A binder to this site on a heme-binding protein from Actinomycetota has to solve a mixed chemical problem. It must cover a helix whose exposed face combines small and hydrophobic residues, while accommodating serine hydroxyls and the positive charges at either end. Nothing here is measured: the structures and outcomes are all computed.

The target sequence is: MTEQQVYERIDVKRGFEVRKYAPHVVAEVTMVGPFERAGNAGFGPLVSYISGRNRSGTKVAMTAPVIQEPLDEPMTYHVSFVMPANSTLDDLPAPGGNGVSLIEVPETLAAVSMYSGRWTEDNYNKHVARLIANIEDAGYTVVGKPRFARFDPPWKPSFIRRNEVVVPIA

The starting binder is: NKKEKRREKKKKRVDRLLDEGWDLFYSFFALYMQTGDMKFKNSEDRLLDVLQKADKIFVKFLRGDDSEIDAIEEEVKRLIKELRQ

Folding the sequences together gives this model.
């Protein structure tokens, strides 16, 4: 059973819902490569970190979703695992140097659109554009970069993959 | 042209191989998390080290640097074969 990232559902609009994500910690790596490959390869060091490749040799529970955020540099992404609810930097094992960083993330209001299908950049970009248009039509303001959230890990079979596009709003 | 077709074929072949390698990595991760047996953690770590190197070389290949792609393809194939025994 995989813990889900904690949020409060604030509103439901045509084509998206508004969520308030609780403050949390992520384990993050920077990956370079095509969208699909970078995301999949980013799982490796993050999975290794939670399985005990860290300074304490301790396991951390797996959660959902896995986050992939495009950066300004072409073909460059942050790939992140959300740490278990109520984790703090002091409670988590220190990273062992595989490029993993622990980052505190504050409470965030965001618009979220769910979709199914393959983890392609074209599919992601299409859903981002649709979501941004719907946000603006509903009177919200985009205040941050879009990100891709994967709910089905690559090692578990799934007939329907659950994906989300998440856009910070105000 | 023929050069571009050969390069695209190699790109697809190595891409599939790296996917196969990562699938095996995740299988060992799952086995380690279920059993706690360090044998699976050791296999997981070996795959991580080679696959991270391979992904970097693959990015270089996508950017036009073919110098290391054949060697890493063989290294990944050999490791997968060994670990599936």
């Amino acid at each position: 059973m995989t813990e889900q990232q904690v949020y409060e559902r604030i509103d439901v609009k045509r084509g998206f819902e508004v969520r308030k994500y609780a403050p949390h910690v992520v384990a993050e790596v920077t990956m370079v490569g095509p969208f699909e490959r970078a995301g999949n390869a980013g799982f490796g060091p993050l999975v290794s970190y939670i399985s005990g490749r860290n300074r304490s040799g301790t396991k951390v529970a797996m959660t959902a979703p896995v986050i992939q955020e495009p950066l300004d540099e072409p073909m460059t992404y942050h790939v992140s695992f959300v740490m278990p609810a109520n984790s703090t930097l002091d409670d988590l094992p220190a990273p062992g140097g595989n490029g993993v960083s622990l980052i505190e993330v504050p409470e965030t209001l965001a618009a979220v659109s769910m979709y199914s299908g393959r983890w392609t950049e074209d599919n992601y970009n299409k859903h981002v554009a649709r979501l941004i248009a719907n946000i603006e039509d509903a009177g919200y303001t985009v205040v941050g970069k879009p990100r891709f959230a994967r709910f089905d890990p690559p090692w578990k079979p799934s007939f329907i993959r659950r994906n989300e596009v998440v856009v910070p709003i105000a | 042209n023929k050069k571009e077709k050969r390069r695209e074929k190699k790109k697809k072949r190595v891409d599939r191989l790296l996917d196969e390698g990562w699938d095996l990595f995740y299988s060992f991760f799952a086995l380690y998390m279920q059993t706690g047996d360090m044998k699976f953690k050791n296999s997981e770590d070996r795959l991580l080290d080679v696959l991270q190197k391979a992904d970097k070389i693959f990015v270089k290949f996508l950017r036009g640097d073919d110098s290391e792609i054949d060697a890493i393809e063989e290294e990944v194939k050999r490791l997968i074969k060994e670990l599936r025994q």

The binder lays two helices across the site. From the first, Trp22, Phe25, Tyr26 and Phe29 cover the target helix between Asn40 and Ser51. From the second, Leu48 rests against target Gly44 and Pro45, while Lys41 and Glu44 hydrogen-bond to target Ser51. Binder aspartates pair with the target's Arg37 and Arg53. Each design modifies the running best, initially this one.

For the L18P variant, binding probably deteriorates sharply. Leu18, in the binder's first helix, lies against target Arg37, and with proline there is no reliable placement of the binder. Proline lacks a backbone amide hydrogen, so a disrupted helix may matter more than the lost contact.

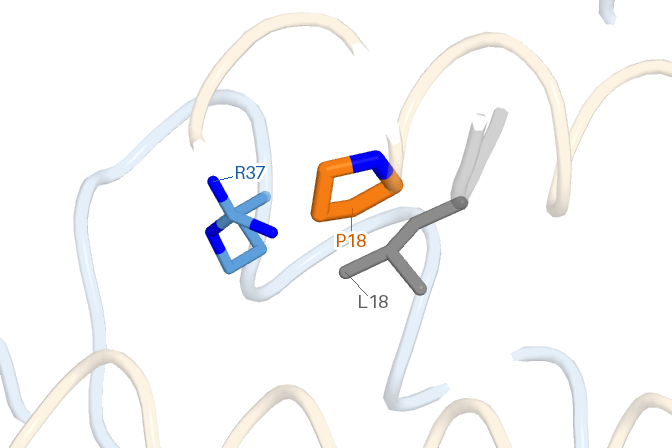
L18P beside target Arg37, with the old side chain gray, the new one orange and target residues blue. The close-ups each come from a single predicted structure, whose polar contacts are dashed; the description keeps to bonds found in a majority of the models.

The F25S variant is predicted to be a worse binder than the running best. Binder Phe25 covers target Gly44 and Val47, whereas the serine variant has no dependable pose. A small polar side chain presumably leaves that nonpolar patch poorly covered.

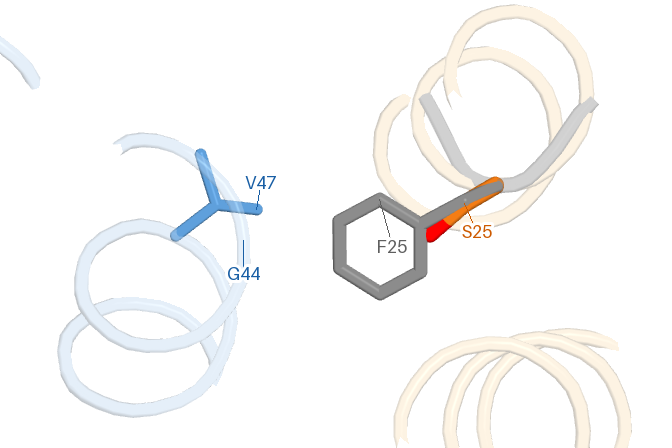
F25S laid onto the earlier design's pose, with target Gly44 and Val47.

If the binder takes on K41E and D55M, its engagement will likely be severely impaired. In the second helix, Lys41 hydrogen-bonds to target Ser51 and Asp55 pairs with target Arg37. Reversing one charge and removing the other leaves the binding mode uncertain, and either change could be responsible.

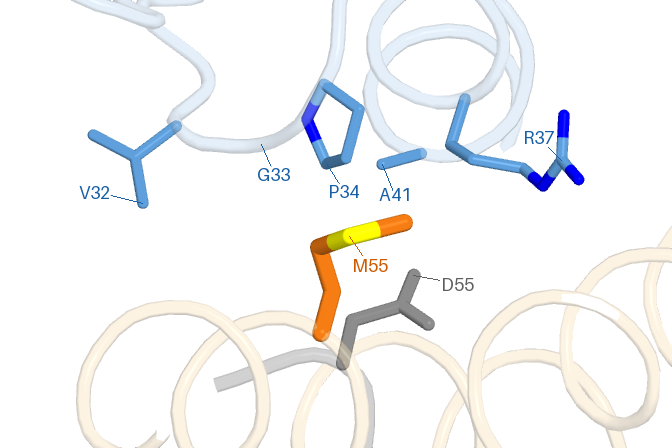
D55M with target Val32, Gly33, Pro34, Arg37 and Ala41.

With M33S and K41W, binding probably deteriorates. Binder Met33 leans on target Ser51 and Lys59, close to where Lys41 donates its hydrogen bond. Serine offers less packing surface and tryptophan replaces a flexible amine with a bulky ring, but no trustworthy pose emerges to show which matters.

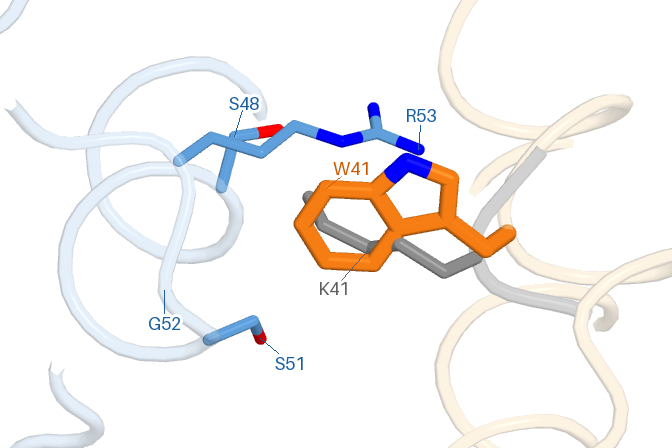
K41W with target Ser48, Ser51, Gly52 and Arg53.

The design carrying L18Y and L48D is modelled as a far worse binder than the running best. The original leucines meet target Arg37 and the Gly44, Pro45 and Arg53 surface, respectively, and the variant cannot be placed with confidence. Burying a carboxylate at binder position 48 is a plausible cost, though the tyrosine may contribute.

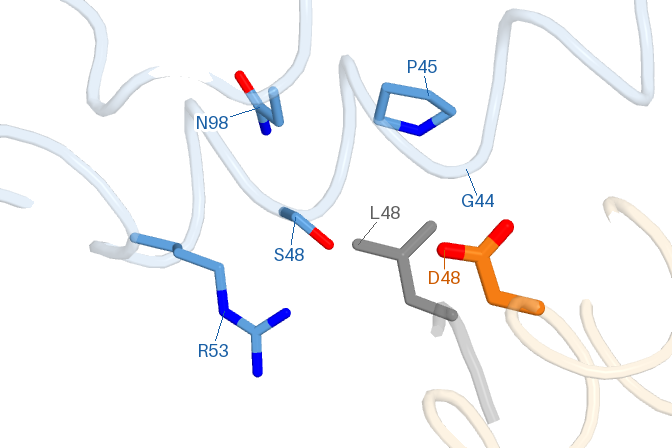
L48D with target Gly44, Pro45, Ser48, Arg53 and Asn98.

Given F29I and Q52Y, the binder's engagement will likely be impaired. Its Phe29 sits against target Val47, Ser51 and Met62, while Gln52 only grazes target Pro45 and Asn98. The new contacts are unresolved. Isoleucine may lack the ring's reach, but its effect cannot be separated from the tyrosine's.

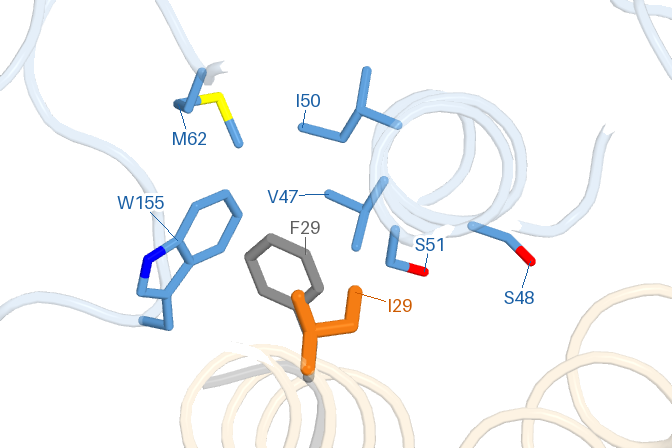
F29I laid onto the earlier design's pose, with target Val47, Ser48, Ile50, Ser51, Met62 and Trp155.

For the variant with F25L and G36D, binding probably improves greatly. Leu25 merely brushes target Val47, where phenylalanine covered both it and Gly44. In the binder's loop, Gly36 has no lasting contact, but Asp36 forms a salt bridge with target Lys59. Binder Lys41 also gains a hydrogen bond to the backbone of target Ser48. The added polar contacts are an attractive explanation, although the smaller leucine might also help the helices settle. Both changes are carried forward.

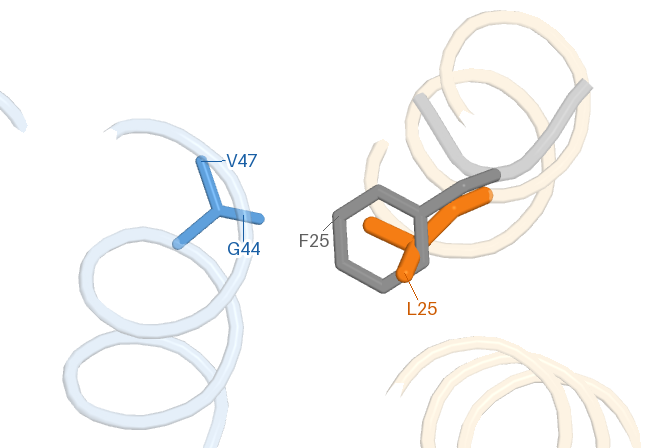
F25L with target Gly44 and Val47.

The design with L25M and D55N is predicted to bind better than the running best. Met25 reaches target Gly44, in place of leucine's light touch on Val47. Binder Asp55 by now only skims target Arg37 and its surroundings, whereas Asn55 settles against Ala41. Binder Leu48 loses contact with target Arg53. A closer fit at either changed position could explain the gain, and both changes are kept.

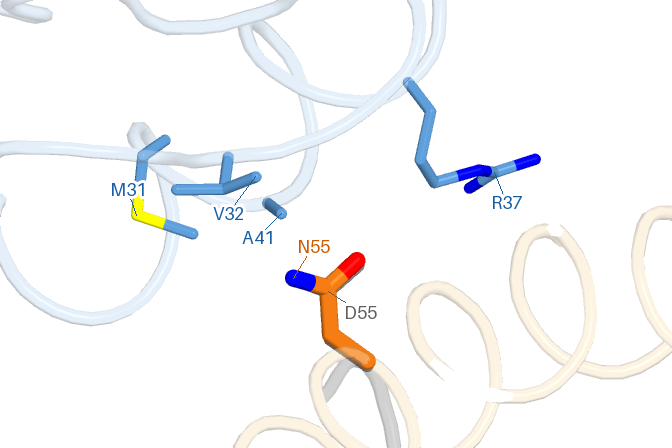
D55N with target Met31, Val32, Arg37 and Ala41.

If the binder adopts F29Y and D45A, engagement will likely be badly impaired. Phe29 now nestles among target Val47, Ile50, Ser51 and Met62, and binder Asp45 hydrogen-bonds to target Ser48. The variant finds no convincing pose. A hydroxyl in that largely nonpolar patch could be costly, as could removing the serine's partner.

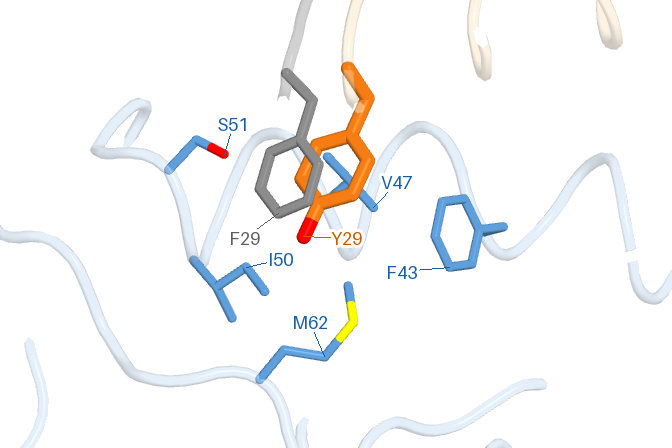
F29Y with target Phe43, Val47, Ile50, Ser51 and Met62.

For Q52L, binding probably improves. Where glutamine in the second helix scarcely reaches target Pro45 and Asn98, leucine packs against both. This change stands alone and so earns the credit, most likely because an aliphatic side chain suits the proline ring better than an amide does. Leu52 joins the running best.

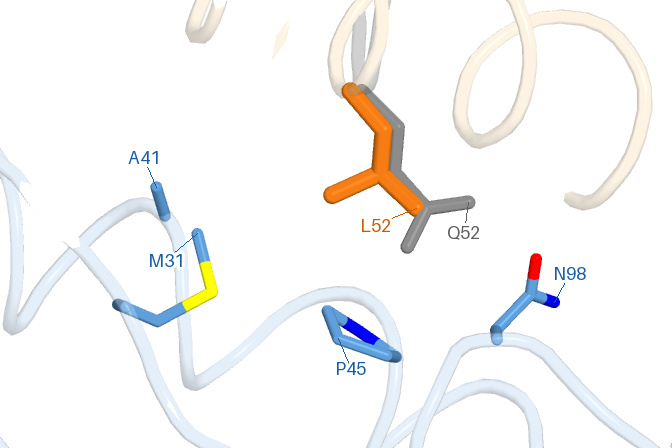
Q52L with target Met31, Ala41, Pro45 and Asn98.

The variant with W22E and M25L is predicted to be about as good a binder as the running best. Trp22 covers target Ala41 and Gly44, while Glu22 instead pairs with Arg37 and lies against Asn40. Leu25 keeps methionine's contact with Gly44. Binder Leu18 regains contact with target Arg37, but Tyr26 loses its hydrogen bond to the Asn40 backbone. Gains and losses seem to cancel, and neither change is kept.

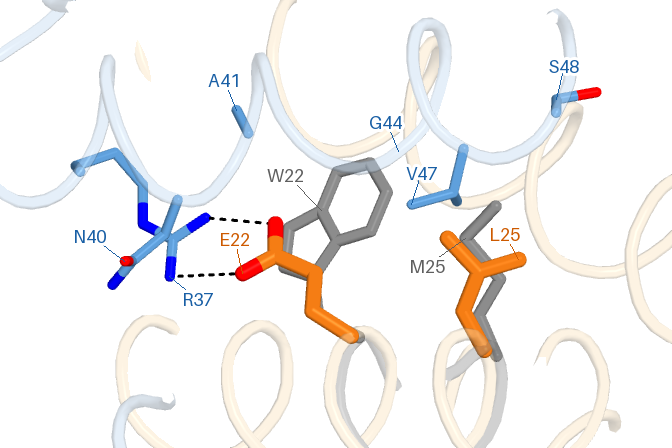
W22E and M25L with target Arg37, Asn40, Ala41, Gly44, Val47 and Ser48.

With M25L and E44K, engagement will likely be greatly impaired. This time Leu25 gives up target Gly44 and just brushes Val47. Binder Lys44 retains glutamate's hydrogen bond to target Ser51 and adds one to Ser48. However, binder Lys41, one helical turn away, loses its hold on both serines, suggesting that the lysines repel or compete.

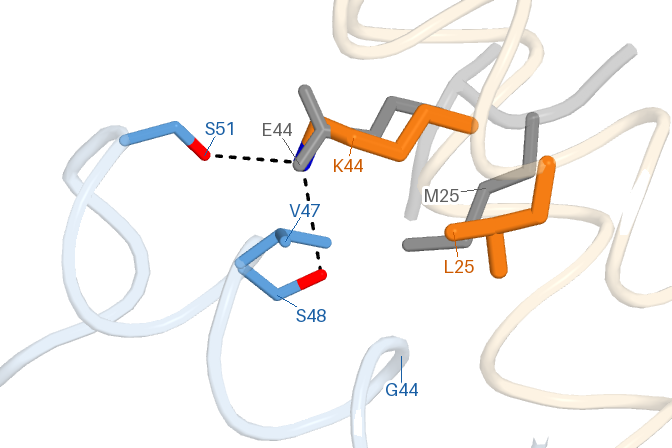
E44K and M25L with target Gly44, Val47, Ser48 and Ser51.

For E44K alone, binding probably deteriorates steeply as well, so the charge reversal suffices. Position 44 still hydrogen-bonds to target Ser51, yet binder Lys41 releases the Ser48 backbone, Phe29 leaves target Ile50, and Met33 leaves Ser51. One inference is that the negative charge of Glu44 holds Lys41 in position.

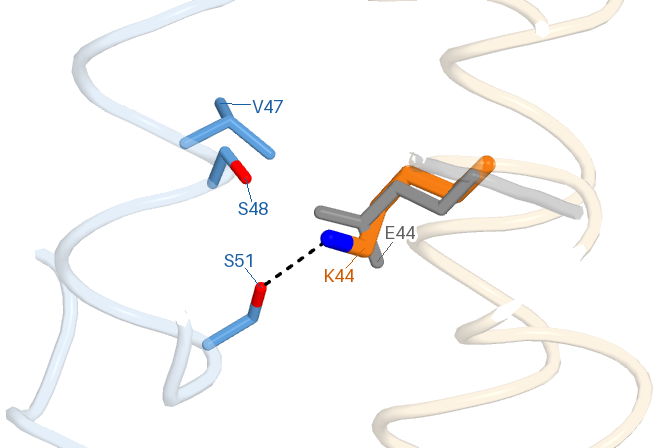
E44K with target Val47, Ser48 and Ser51.

The design with D15Y and E44Y is computed to be a much worse binder than the running best. Binder Asp15 holds target Arg37 through a salt bridge and a backbone hydrogen bond, while Glu44 bonds to target Ser51. With tyrosines, the pose becomes uncertain. A carboxylate disappears from each end of the interface, and either loss, or the added bulk, may be to blame.

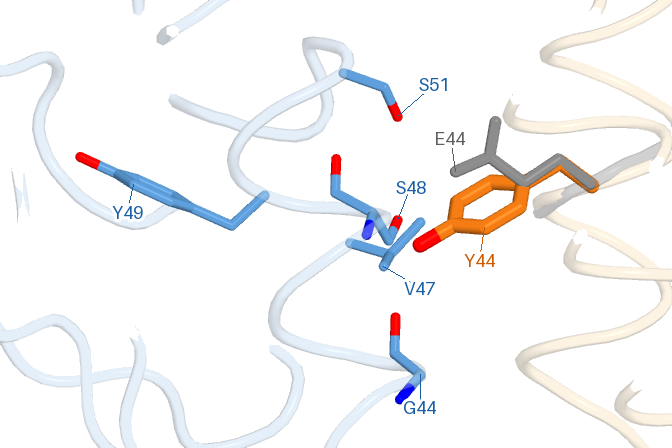
E44Y laid onto the earlier design's pose, with target Gly44, Val47, Ser48, Tyr49 and Ser51.

If the binder takes on K41N, its engagement will likely suffer heavily. Lys41 hydrogen-bonds to target Ser51 and the Ser48 backbone, and stretches along Ser51, Gly52 and Arg53. Asparagine makes no persistent contact, and the binder shifts. Its Phe29 and Ala30 pick up target Phe43 and Trp155, respectively, but Trp22 and Met25 come off Gly44, and Phe29 off Ser51. Lysine's length and charge appear to keep the interface in register.

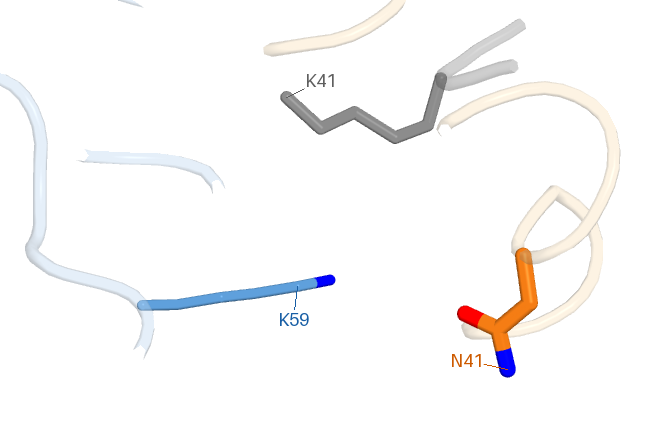
K41N with target Lys59, the old binder laid onto the new pose.

For E44Q, binding probably deteriorates. Glutamine preserves the hydrogen bond to target Ser51, but binder Lys41 loses its contacts with both Ser48 and Ser51. Since glutamine is nearly glutamate's shape, charge is the likely cause, which also fits the larger penalty for reversing it.

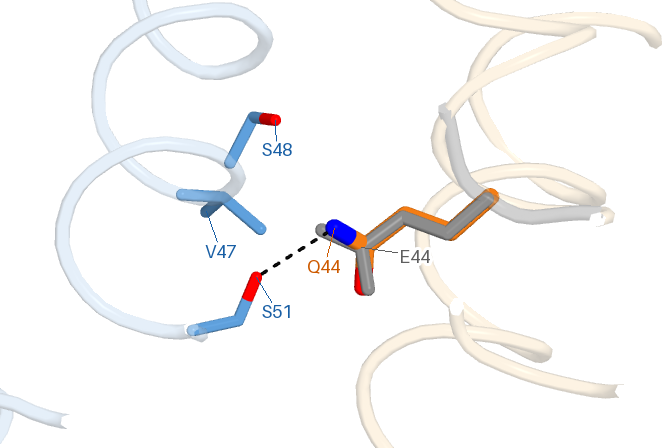
E44Q with target Val47, Ser48 and Ser51.

The best design overall carries F25M, G36D, Q52L and D55N relative to the start. It is predicted to bind far better than the starting binder, with a confidently modelled interface.

Its sequence is: NKKEKRREKKKKRVDRLLDEGWDLMYSFFALYMQTDDMKFKNSEDRLLDVLLKANKIFVKFLRGDDSEIDAIEEEVKRLIKELRQ

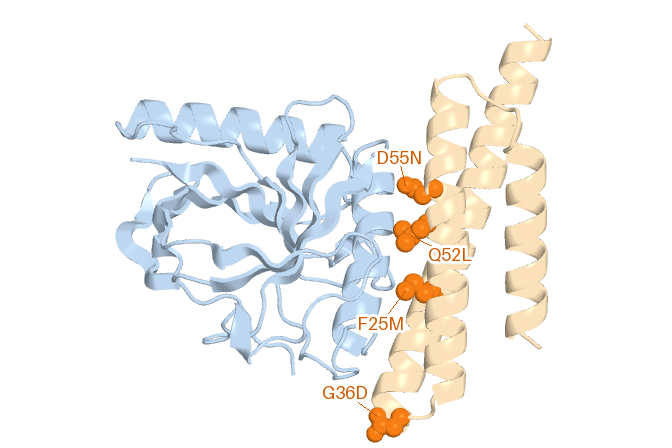
The final complex, with the target pale blue, the binder pale orange and side chains that differ from the start as orange spheres.

The predictions favor a nonpolar center flanked by precisely placed charges. In the center, binder Trp22, Met25, Tyr26, Phe29 and Leu48 cover the target helix, and Leu52 extends that cover over target Pro45. Methionine or leucine serves at position 25, and Trp22 seems replaceable by glutamate, at least alongside Leu25. At the edges, binder Asp15 and Asp19 meet target Arg37, Asp49 meets Arg53, and Asp36 meets Lys59, while Asn55 ends up hydrogen-bonded to the backbone of target Val32. Asp36 and Asn55 each arrive with another change, so their individual value is uncertain.

The clearest preference is for binder Lys41 at the target's Ser48 and Ser51, supported by an acidic Glu44. The predictions argue against asparagine at 41, neutralizing or reversing the charge at 44, proline at 18 and serine at 25. Paired changes also suggest caution about charging position 48 or replacing Phe29.